# Fitting an antibody to the aromatic loop of a DUF7683 protein

A tyrosine near the start of a loop rich in aromatic residues is the landmark of this site, touched by both chains of our starting antibody Fv. It belongs to the target, a DUF7683 domain-containing protein from Gammaproteobacteria. Every structure here, and every verdict on binding, is computed rather than measured.

Here is the target: MTHVIYAFDRSTEALIFEVPISAENIEQLRVIMKWNDAEDELYGYDLDFQQLAQLETLTGKYFYDPQYDYQLASYGN

And here is the starting Fv: VH: EVQLQESGPSLVKPSQTLSLTCSVTGDSLSDIYWSWIRKFPGNKLEYMGYIVYSGTTSYHPSLKSRISITRDTSKNQHYLQLSSVTTEDTATYYCANGHPPYWGEGTLVTVSA VL: DIVLTQSPATLSVTPGDSVSLSCRASQSVDYYLHWYQQKSHESPRLLIKYASILESGIPSRFSGSGSGTDFTLSINSVETEDFGMYFCQQILSPDRTFGGGTKLEIK

Backbone model:
């Protein structure tokens, strides 16, 4: 199971970039997302500001910009 | 761990194009935003704009007609071009990754006849 | 443009003092405000992101507070390494305006 943060332009809805989340960070990701069940991890989620700020700390990457919309996606492969 | 270094001419004549290169070294180059900031005499900072790896740019509105930021990911470099410069463009120019925590050392560019 | 006004312009203190630096925005920037430190002959470094979140690796004597238009950077028990320039930056709008800075200097 792989998790990725997607950034979309608000006006055009175009994908601007993505930020993969390393598998070693899954436990902290579960805390940030407040996931309680394994099924929670299978969905896509819109991310709010507090989650995005915590995800910057978790990934060590500086990606947040208020002009974009962000989603957390999950996929197998 | 990430290091940024600006390079280019230190003197540019009015009406010419200012061209600078930012070279990035370090273990990780996965930063999303590749940006330029300048510091005017008197300690005024101005965020000039950024480019992301996909080529999408965002520029300061007052510079939009004169600025171009481009990137060569194979060289780990990004570039600033500022056209039609005047003496008011005299500043120390910094490249940066992020919005940002990582700044280069800065390079003074003087615009003078 | 969103204008950020920092005060005081200069703050002279003795190591061990606690200080507060002000940043005021001309219109609300919610919590989209960063604080930077720039020591002499160094590049700026990020201290506080999003008004109140301490950047990784920054000493806990630094803290940020405020939202909207009024923001404060606080330093508990200033150390000799803390002297230098401090800038705020708003990141709500594309111009990402910086304040004019506050110089923290030894008394």
């Amino acid at each position: 199971m792989t998790h990725v943060i997607y950034a979309f332009d608000r006006s055009t809805e175009a994908l601007i970039f993505e930020v993969p989340i390393s598998a070693e960070n899954i436990e902290q990701l579960r805390v940030i997302m407040k996931w309680n069940d394994a099924e929670d991890e299978l969905y896509g989620y819109d991310l709010d500001f507090q989650q995005l700020a915590q995800l910057e700390t978790l990934t060590g990457k500086y990606f947040y910009d208020p002009q974009y919309d962000y989603q957390l996606a999950s996929y197998g492969n | 761990e990430v290091q940024l270094q600006e390079s280019g001419p230190s003197l540019v004549k009015p009406s010419q194009t200012l061209s600078l290169t930012c070279s990035v070294t370090g273990d990780s180059l996965s930063d999303i935003y590749w940006s330029w900031i300048r510091k005017f005499p008197g300690n005024k900072l101005e965020y000039m704009g950024y480019i992301v790896y996909s080529g999408t740019t965002s520029y300061h509105p007052s510079l939009k007609s004169r600025i171009s930021i481009t990137r060569d990911t194979s060289k780990n470099q990004h570039y600033l071009q500022l056209s039609s410069v005047t003496t008011e463009d005299t500043a120390t120019y910094y490249c940066a990754n992020g919005h940002p925590p990582y700044w280069g050392e800065g390079t003074l560019v003087t615009v003078s006849a | 443009d969103i204008v950020l006004t920092q005060s005081p312009a200069t703050l002279s203190v003795t190591p061990g003092d606690s200080v507060s630096l002000s940043c005021r925005a001309s219109q609300s920037v919610d919590y989209y405000l960063h604080w930077y430190q720039q020591k002499s002959h160094e590049s700026p470094r990020l201290l506080i992101k999003y008004a109140s979140i301490l950047e990784s690796g920054i000493p806990s004597r630094f803290s940020g507070s405020g939202s909207g238009t009024d923001f404060t950077l606080s330093i508990n028990s200033v150390e000799t390494e803390d002297f230098g320039m401090y800038f705020c930056q708003q990141i709500l709008s594309p111009d990402r305006t910086f304040g004019g800075g506050t110089k923290l200097e030894i008394k």

Antibody residues are labelled VH or VL and numbered sequentially along each chain; unlabelled residues are the target's. The site spans a strand from Ile16 to Val19, a helical face bearing Phe49, Ala53 and Glu56, and the loop from Lys61 to Tyr68, home to our landmark, Tyr62. Each design is made from, and compared with, the parent sequence, meaning the best so far.

## 1. VH Tyr53→Ser, VH Pro101→Glu, VL Ile53→Leu

Under these mutations, predicted binding is about preserved. In CDR-H2, serine gives up most of the tyrosine's contact with Phe17. In CDR-H3, glutamate rests against Tyr62 as proline did, and VL residue 53 stays marginal. The contacts don't show why losing the ring costs so little. We keep the starting sequence.

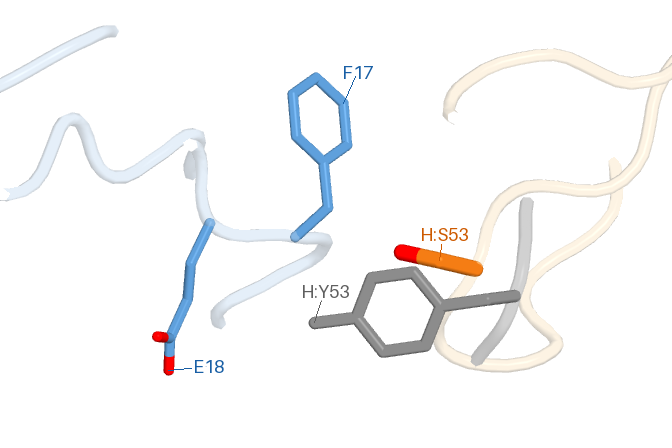
VH Tyr53→Ser near Phe17 and Glu18, with the old side chain gray, the new one orange and target residues blue. Here and below, any dashes link polar atoms that lie close in one sampled model; the discussion ignores those that don't recur across predictions.

## 2. VH Ser54→Thr, VH Thr56→Val, VH Pro101→Ala

This variant is predicted to bind more tightly than its parent. Threonine keeps the serine's hydrogen bond to the Ile16 backbone and also reaches Phe17. Valine offers Ile16 a wholly nonpolar neighbor, while alanine still meets Tyr62. A better match to the hydrophobic strand is plausible, though no single mutation can be credited. All three go forward.

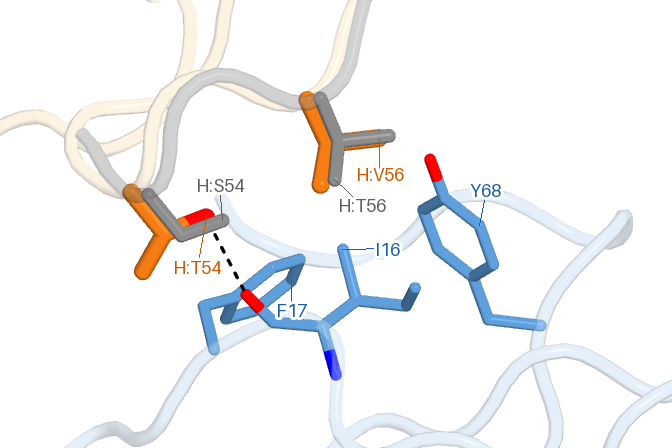
VH Ser54→Thr and VH Thr56→Val with Ile16, Phe17 and Tyr68.

## 3. VH Tyr33→Phe, VH Thr54→Ser, VH His99→Tyr

This combination has essentially no computed effect. In CDR-H1, phenylalanine stays among the target's aromatics but lacks the hydrogen bond to the Phe63 backbone. Serine lets go of Phe17. VH Tyr99 exchanges the histidine's contacts with Tyr64 and Asp65 for a hydrogen bond to Glu56. Gains and losses may cancel, and the parent stands.

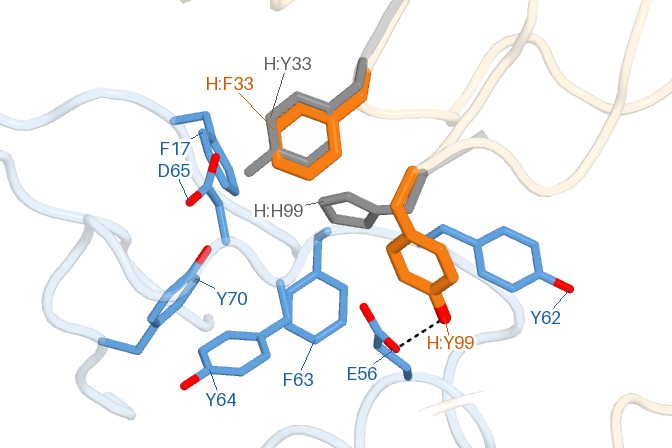
VH Tyr33→Phe and VH His99→Tyr amid Phe17, Glu56 and the loop from Tyr62 to Asp65.

## 4. VH His99→Tyr, VL Tyr32→Phe

Once these mutations are introduced, the Fv becomes a tighter binder in the model. VH Tyr99 again links helix and loop, donating a hydrogen bond to Glu56 while lying against Tyr62. In CDR-L1, phenylalanine loses a hydrogen bond to Tyr64 but keeps its seat among Phe49, Tyr64 and Pro66, so that hydroxyl looks dispensable. Elsewhere, VH Ser58 gains a bond to Gln67, and VH Tyr33 loses much of its contact. We cannot divide the credit, and both mutations join the parent sequence.

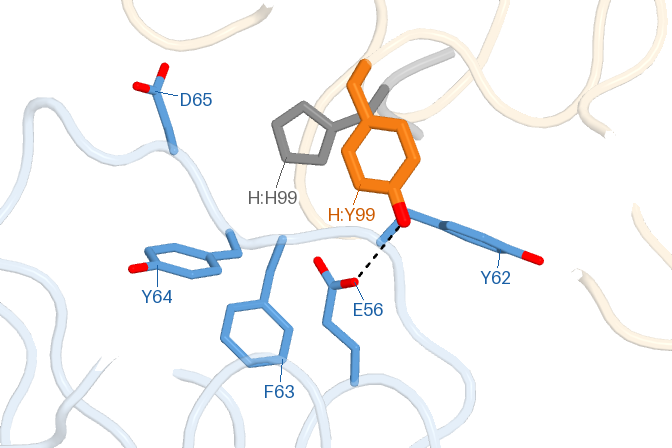
VH His99→Tyr with Glu56 and the loop from Tyr62 to Asp65.

## 5. VH Ile32→Gln

Modelled binding is roughly preserved. Isoleucine sat in a hydrophobic patch of Phe17, Val19 and Phe63; glutamine leaves it and hydrogen-bonds to the Tyr62 backbone. VH Asp27 gains a salt bridge to Lys61, while VL Lys49 loses its own to Glu56. It looks like an even trade, and we keep isoleucine.

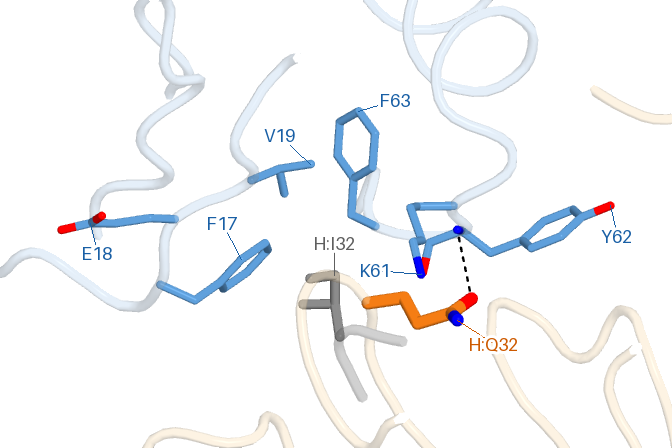
VH Ile32→Gln between Phe17, Val19 and the loop from Lys61 to Phe63.

## 6. VH Tyr50→Phe, VL Leu92→Arg

This variant is predicted to bind far less tightly than its parent. VH Tyr50, in CDR-H2, hydrogen-bonded to Asp65 and Tyr68; without the hydroxyl, the ring only grazes them. In CDR-L3, arginine largely gives up the leucine's nonpolar contact with Pro66. Both mutations loosen the same stretch of loop, which may explain the size of the drop. Neither is kept.

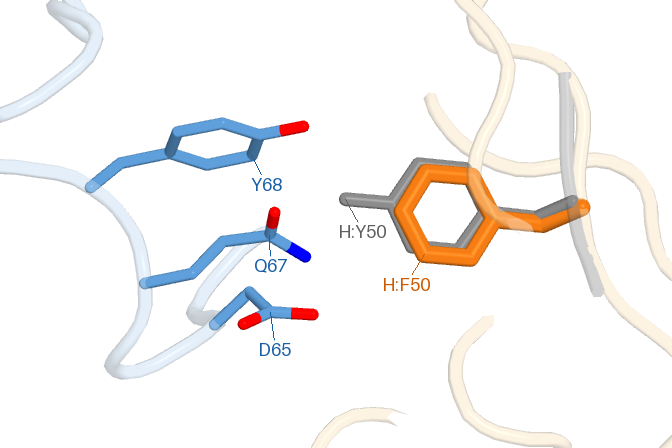
VH Tyr50→Phe facing Asp65, Gln67 and Tyr68.

## 7. VH Tyr99→Ile, VL Lys49→Ile

The computed effect of this pair is unfavorable. VH Ile99 still touches Tyr62 but cannot hydrogen-bond to Glu56, and the VL framework mutation removes the salt bridge to that same glutamate. Design 5 tolerated losing the bridge, so the trouble may lie in taking both partners from the carboxylate. The parent stands.

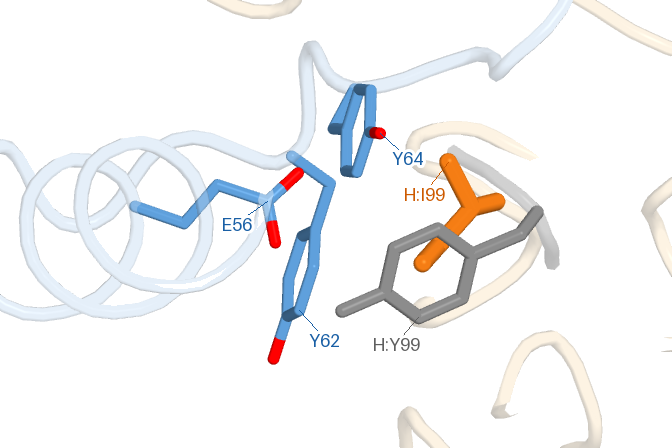
VH Tyr99→Ile with Glu56, Tyr62 and Tyr64.

## 8. VH Tyr53→Glu

With glutamate here, the Fv becomes a weaker binder by prediction. In this parent, the tyrosine lies against Phe17 and hydrogen-bonds to the Glu18 backbone; glutamate finds no lasting contact. Since serine was tolerated in design 1, admittedly in another background, the lost ring may be only part of the cost, and a negative charge near Glu18 the rest. Tyrosine stays.

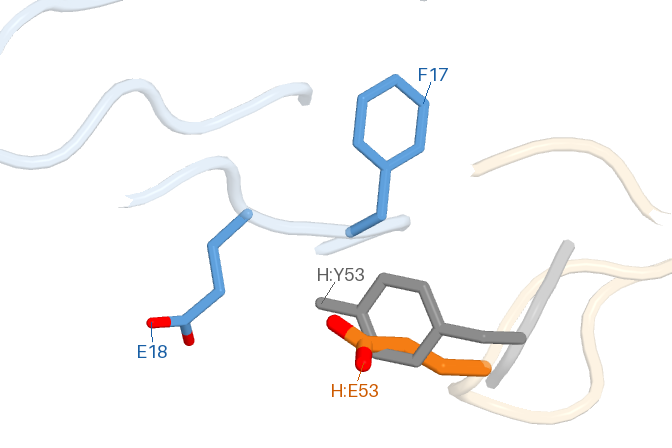
VH Tyr53→Glu beside Phe17 and Glu18.

## 9. VH Tyr50→Trp

Predicted binding is impaired. Tryptophan makes neither of the tyrosine's hydrogen bonds, to Asp65 or Tyr68, and VH Ser58 loses Gln67. Taken with design 6, this suggests that an aromatic ring is not enough: the position wants a well-placed hydroxyl. We keep tyrosine.

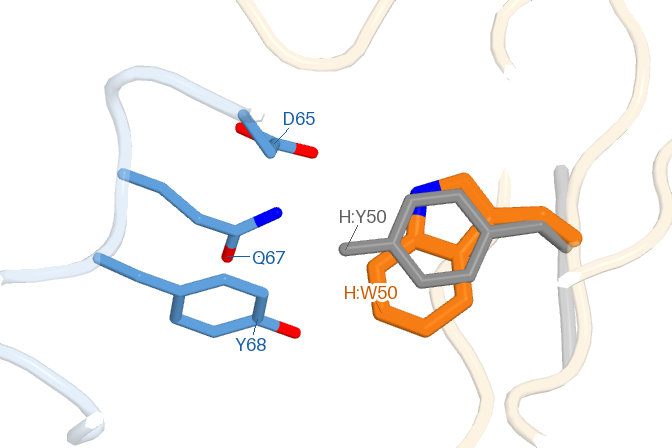
VH Tyr50→Trp facing Asp65, Gln67 and Tyr68.

## 10. VH Ile32→Tyr, VL Phe32→Val, VL Leu92→Ile

This variant is expected to bind less tightly than its parent. VH Tyr32 extends the isoleucine's reach to Glu18 and Pro20. But valine is too short to fill the phenylalanine's place among Phe49, Tyr64 and Pro66, and VL Ile92 only brushes Pro66. The VL losses may outweigh any VH gain, and we adopt none of the three.

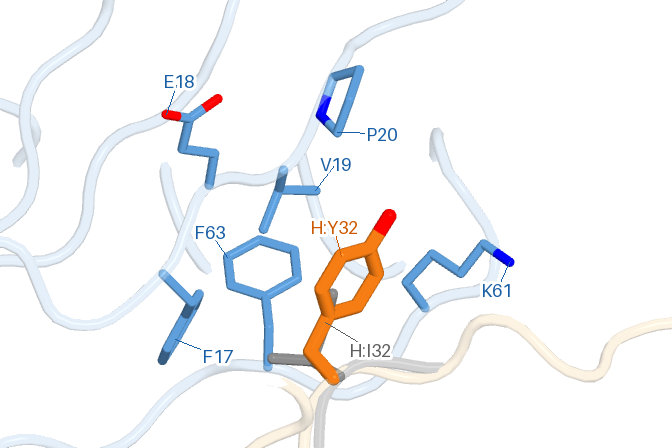
VH Ile32→Tyr with the stretch from Phe17 to Pro20, plus Lys61 and Phe63.

## 11. VH Gly98→Lys

The modelled effect is unfavorable. This CDR-H3 glycine scarcely met Tyr62, and lysine does lie against it, but forms no hydrogen bond or salt bridge. Meanwhile VH Ser30 loses its bond to Lys61. A long, charged side chain may be awkward in this space, so the parent stands.

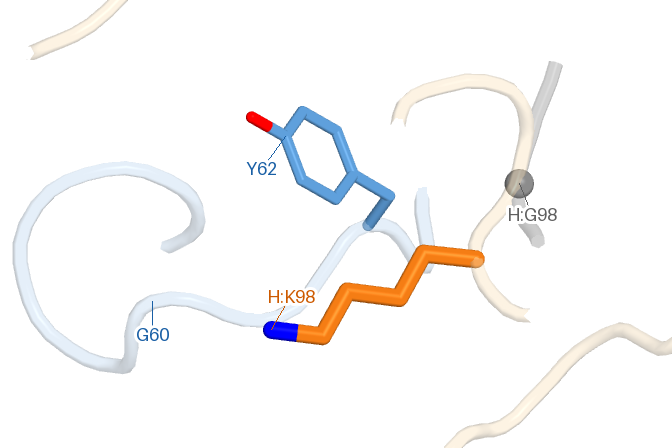
VH Gly98→Lys near Gly60 and Tyr62.

## 12. VH Gly98→Ser

Once serine is introduced, the Fv becomes a tighter binder in the prediction. Serine both touches Tyr62 and hydrogen-bonds to its backbone, and VH Asp31 now does the same. Here the gain belongs to one mutation. Set beside lysine, it suggests room for a small polar side chain that satisfies the backbone. VH Ser98 enters the parent sequence.

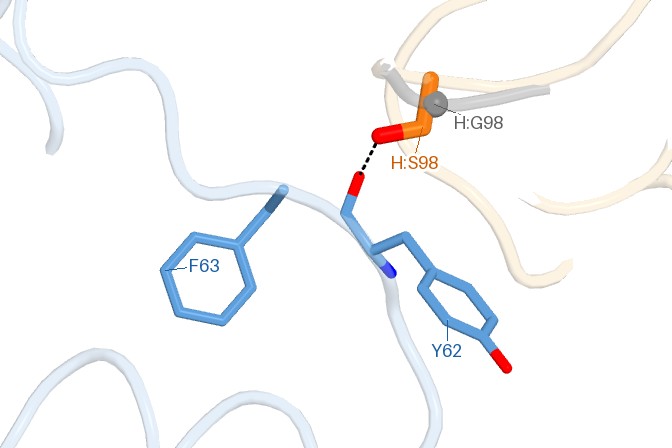
VH Gly98→Ser beside Tyr62 and Phe63.

## 13. VH Val52→Ile, VH Tyr53→Asp, VL Arg96→Lys

Computed binding is impaired under these mutations. Isoleucine keeps the valine's contact with Phe17, and lysine keeps the salt bridge to Asp65. Aspartate, however, loses Phe17 and Glu18, and its neighbor VH Thr54 loses its bond to Ile16. The echo of design 8 makes the acid our likeliest suspect. Nothing is carried forward.

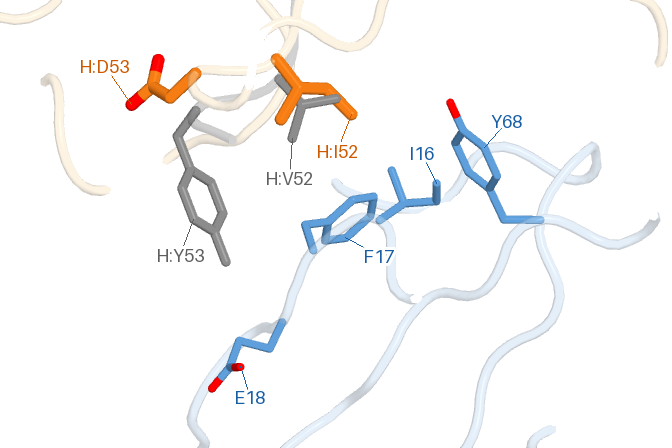
VH Val52→Ile and VH Tyr53→Asp with Ile16, Phe17, Glu18 and Tyr68.

## 14. VH Tyr102→Phe, VL Leu92→Phe

This variant is predicted to bind about as tightly as its parent. The CDR-H3 ring meets Tyr62 with or without its hydroxyl. VL Phe92 all but loses Pro66, which suggests that this contact alone does not account for designs 6 and 10. The parent is unchanged.

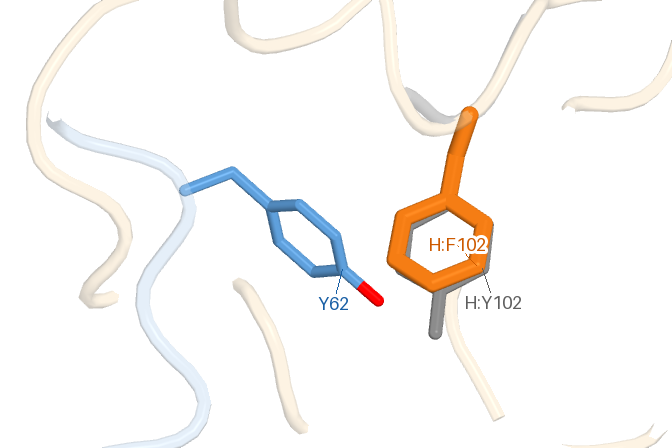
VH Tyr102→Phe against Tyr62.

## 15. VH Tyr33→Phe, VH Tyr53→Ala, VH Tyr99→Pro

The predicted effect is strongly unfavorable. VH Phe33 touches more of the target than the tyrosine did, but alanine abandons Phe17 and Glu18, and proline abandons Glu56. VH Ser98 also loses its bond to Tyr62, perhaps because proline next door constrains the backbone. Broader contact at one position apparently cannot repay these losses, and we keep the parent.

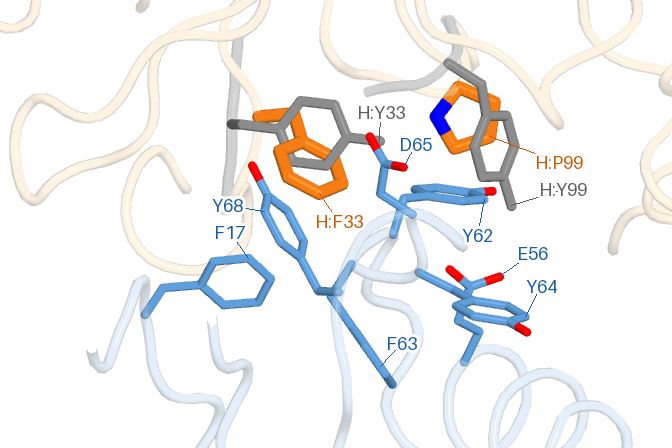
VH Tyr33→Phe and VH Tyr99→Pro with Phe17, Glu56, the loop from Tyr62 to Asp65, and Tyr68.

## 16. VL Tyr31→Val, VL Pro94→Leu, VL Arg96→Lys

With these mutations, the Fv is modelled as a weaker binder. Valine still meets Phe49, leucine gains contact with Gln67, and lysine still pairs with Asp65, so the local contacts don't explain the result. Farther away, VH Ser30 and VH Asp31 release Lys61 and Tyr62. The parent stands.

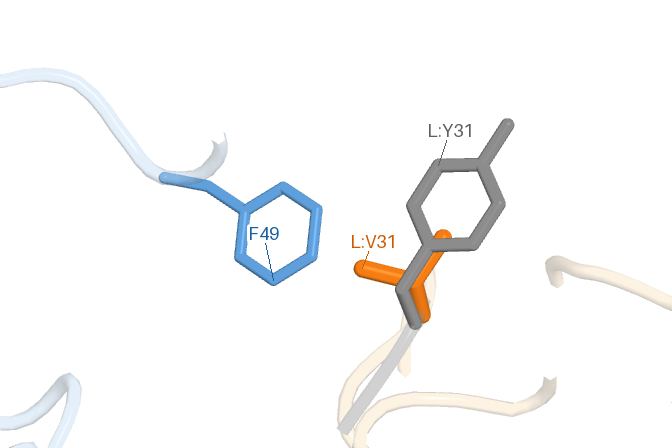
VL Tyr31→Val beside Phe49.

## 17. VL Phe32→Trp, VL Tyr50→Asn

Predicted binding is impaired. Tryptophan keeps the phenylalanine's partners. In CDR-L2, though, VL Tyr50 spanned Phe49, Ala53, Glu56 and Tyr64 and hydrogen-bonded to Glu56, whereas asparagine retains only Phe49. Uncovering the helix is the likelier cause, although the mutations are not separated. Neither is kept.

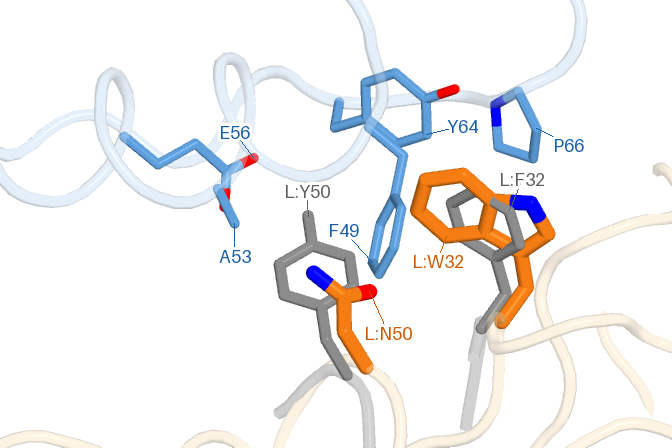
VL Phe32→Trp and VL Tyr50→Asn with Phe49, Ala53, Glu56, Tyr64 and Pro66.

## What this target wants

The best sequence is design 12, predicted to bind far better than the start, with a confidently modelled interface. It carries VH Ser54→Thr, Thr56→Val, Gly98→Ser, His99→Tyr and Pro101→Ala, together with VL Tyr32→Phe.

Here it is in full: VH: EVQLQESGPSLVKPSQTLSLTCSVTGDSLSDIYWSWIRKFPGNKLEYMGYIVYTGVTSYHPSLKSRISITRDTSKNQHYLQLSSVTTEDTATYYCANSYPAYWGEGTLVTVSA VL: DIVLTQSPATLSVTPGDSVSLSCRASQSVDYFLHWYQQKSHESPRLLIKYASILESGIPSRFSGSGSGTDFTLSINSVETEDFGMYFCQQILSPDRTFGGGTKLEIK

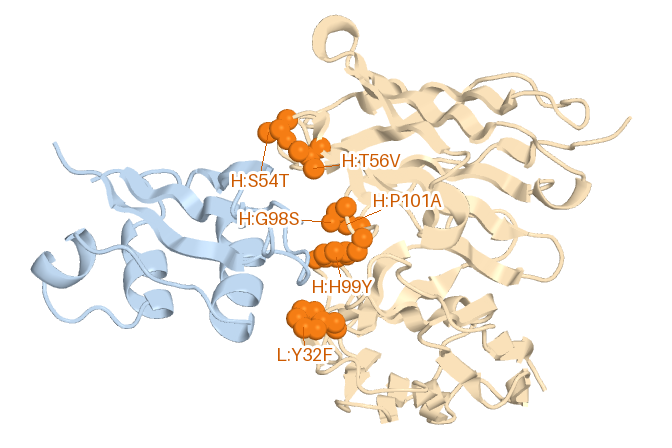
The final complex, with the target pale blue, the binder pale orange and side chains that differ from the start as orange spheres.

Along the loop, the predictions favor well-placed hydroxyls: a small serine at VH 98 for the Tyr62 backbone, and tyrosine at VH 50 for Asp65 and Tyr68. Both rest on single mutations, our clearest evidence. VL Arg96 supplies a positive partner for Asp65.

On the helix, they favor aromatic cover from VL Phe32 and VL Tyr50, and polar partners for Glu56 in VH Tyr99, VL Tyr50 and VL Lys49. On the strand, they favor tyrosine at VH 53, with compact VH Thr54 and VH Val56 beside Ile16. Most of these preferences are inferred from combined mutations.

They disfavor an acid at VH 53, lysine at VH 98, other aromatics at VH 50, and sets of mutations that strip Glu56 of partners or shrink the VL rings over Phe49. Touching more of this target is no guarantee of a predicted gain; the models favor rings that cover its nonpolar patches and hydroxyls that reach its polar groups.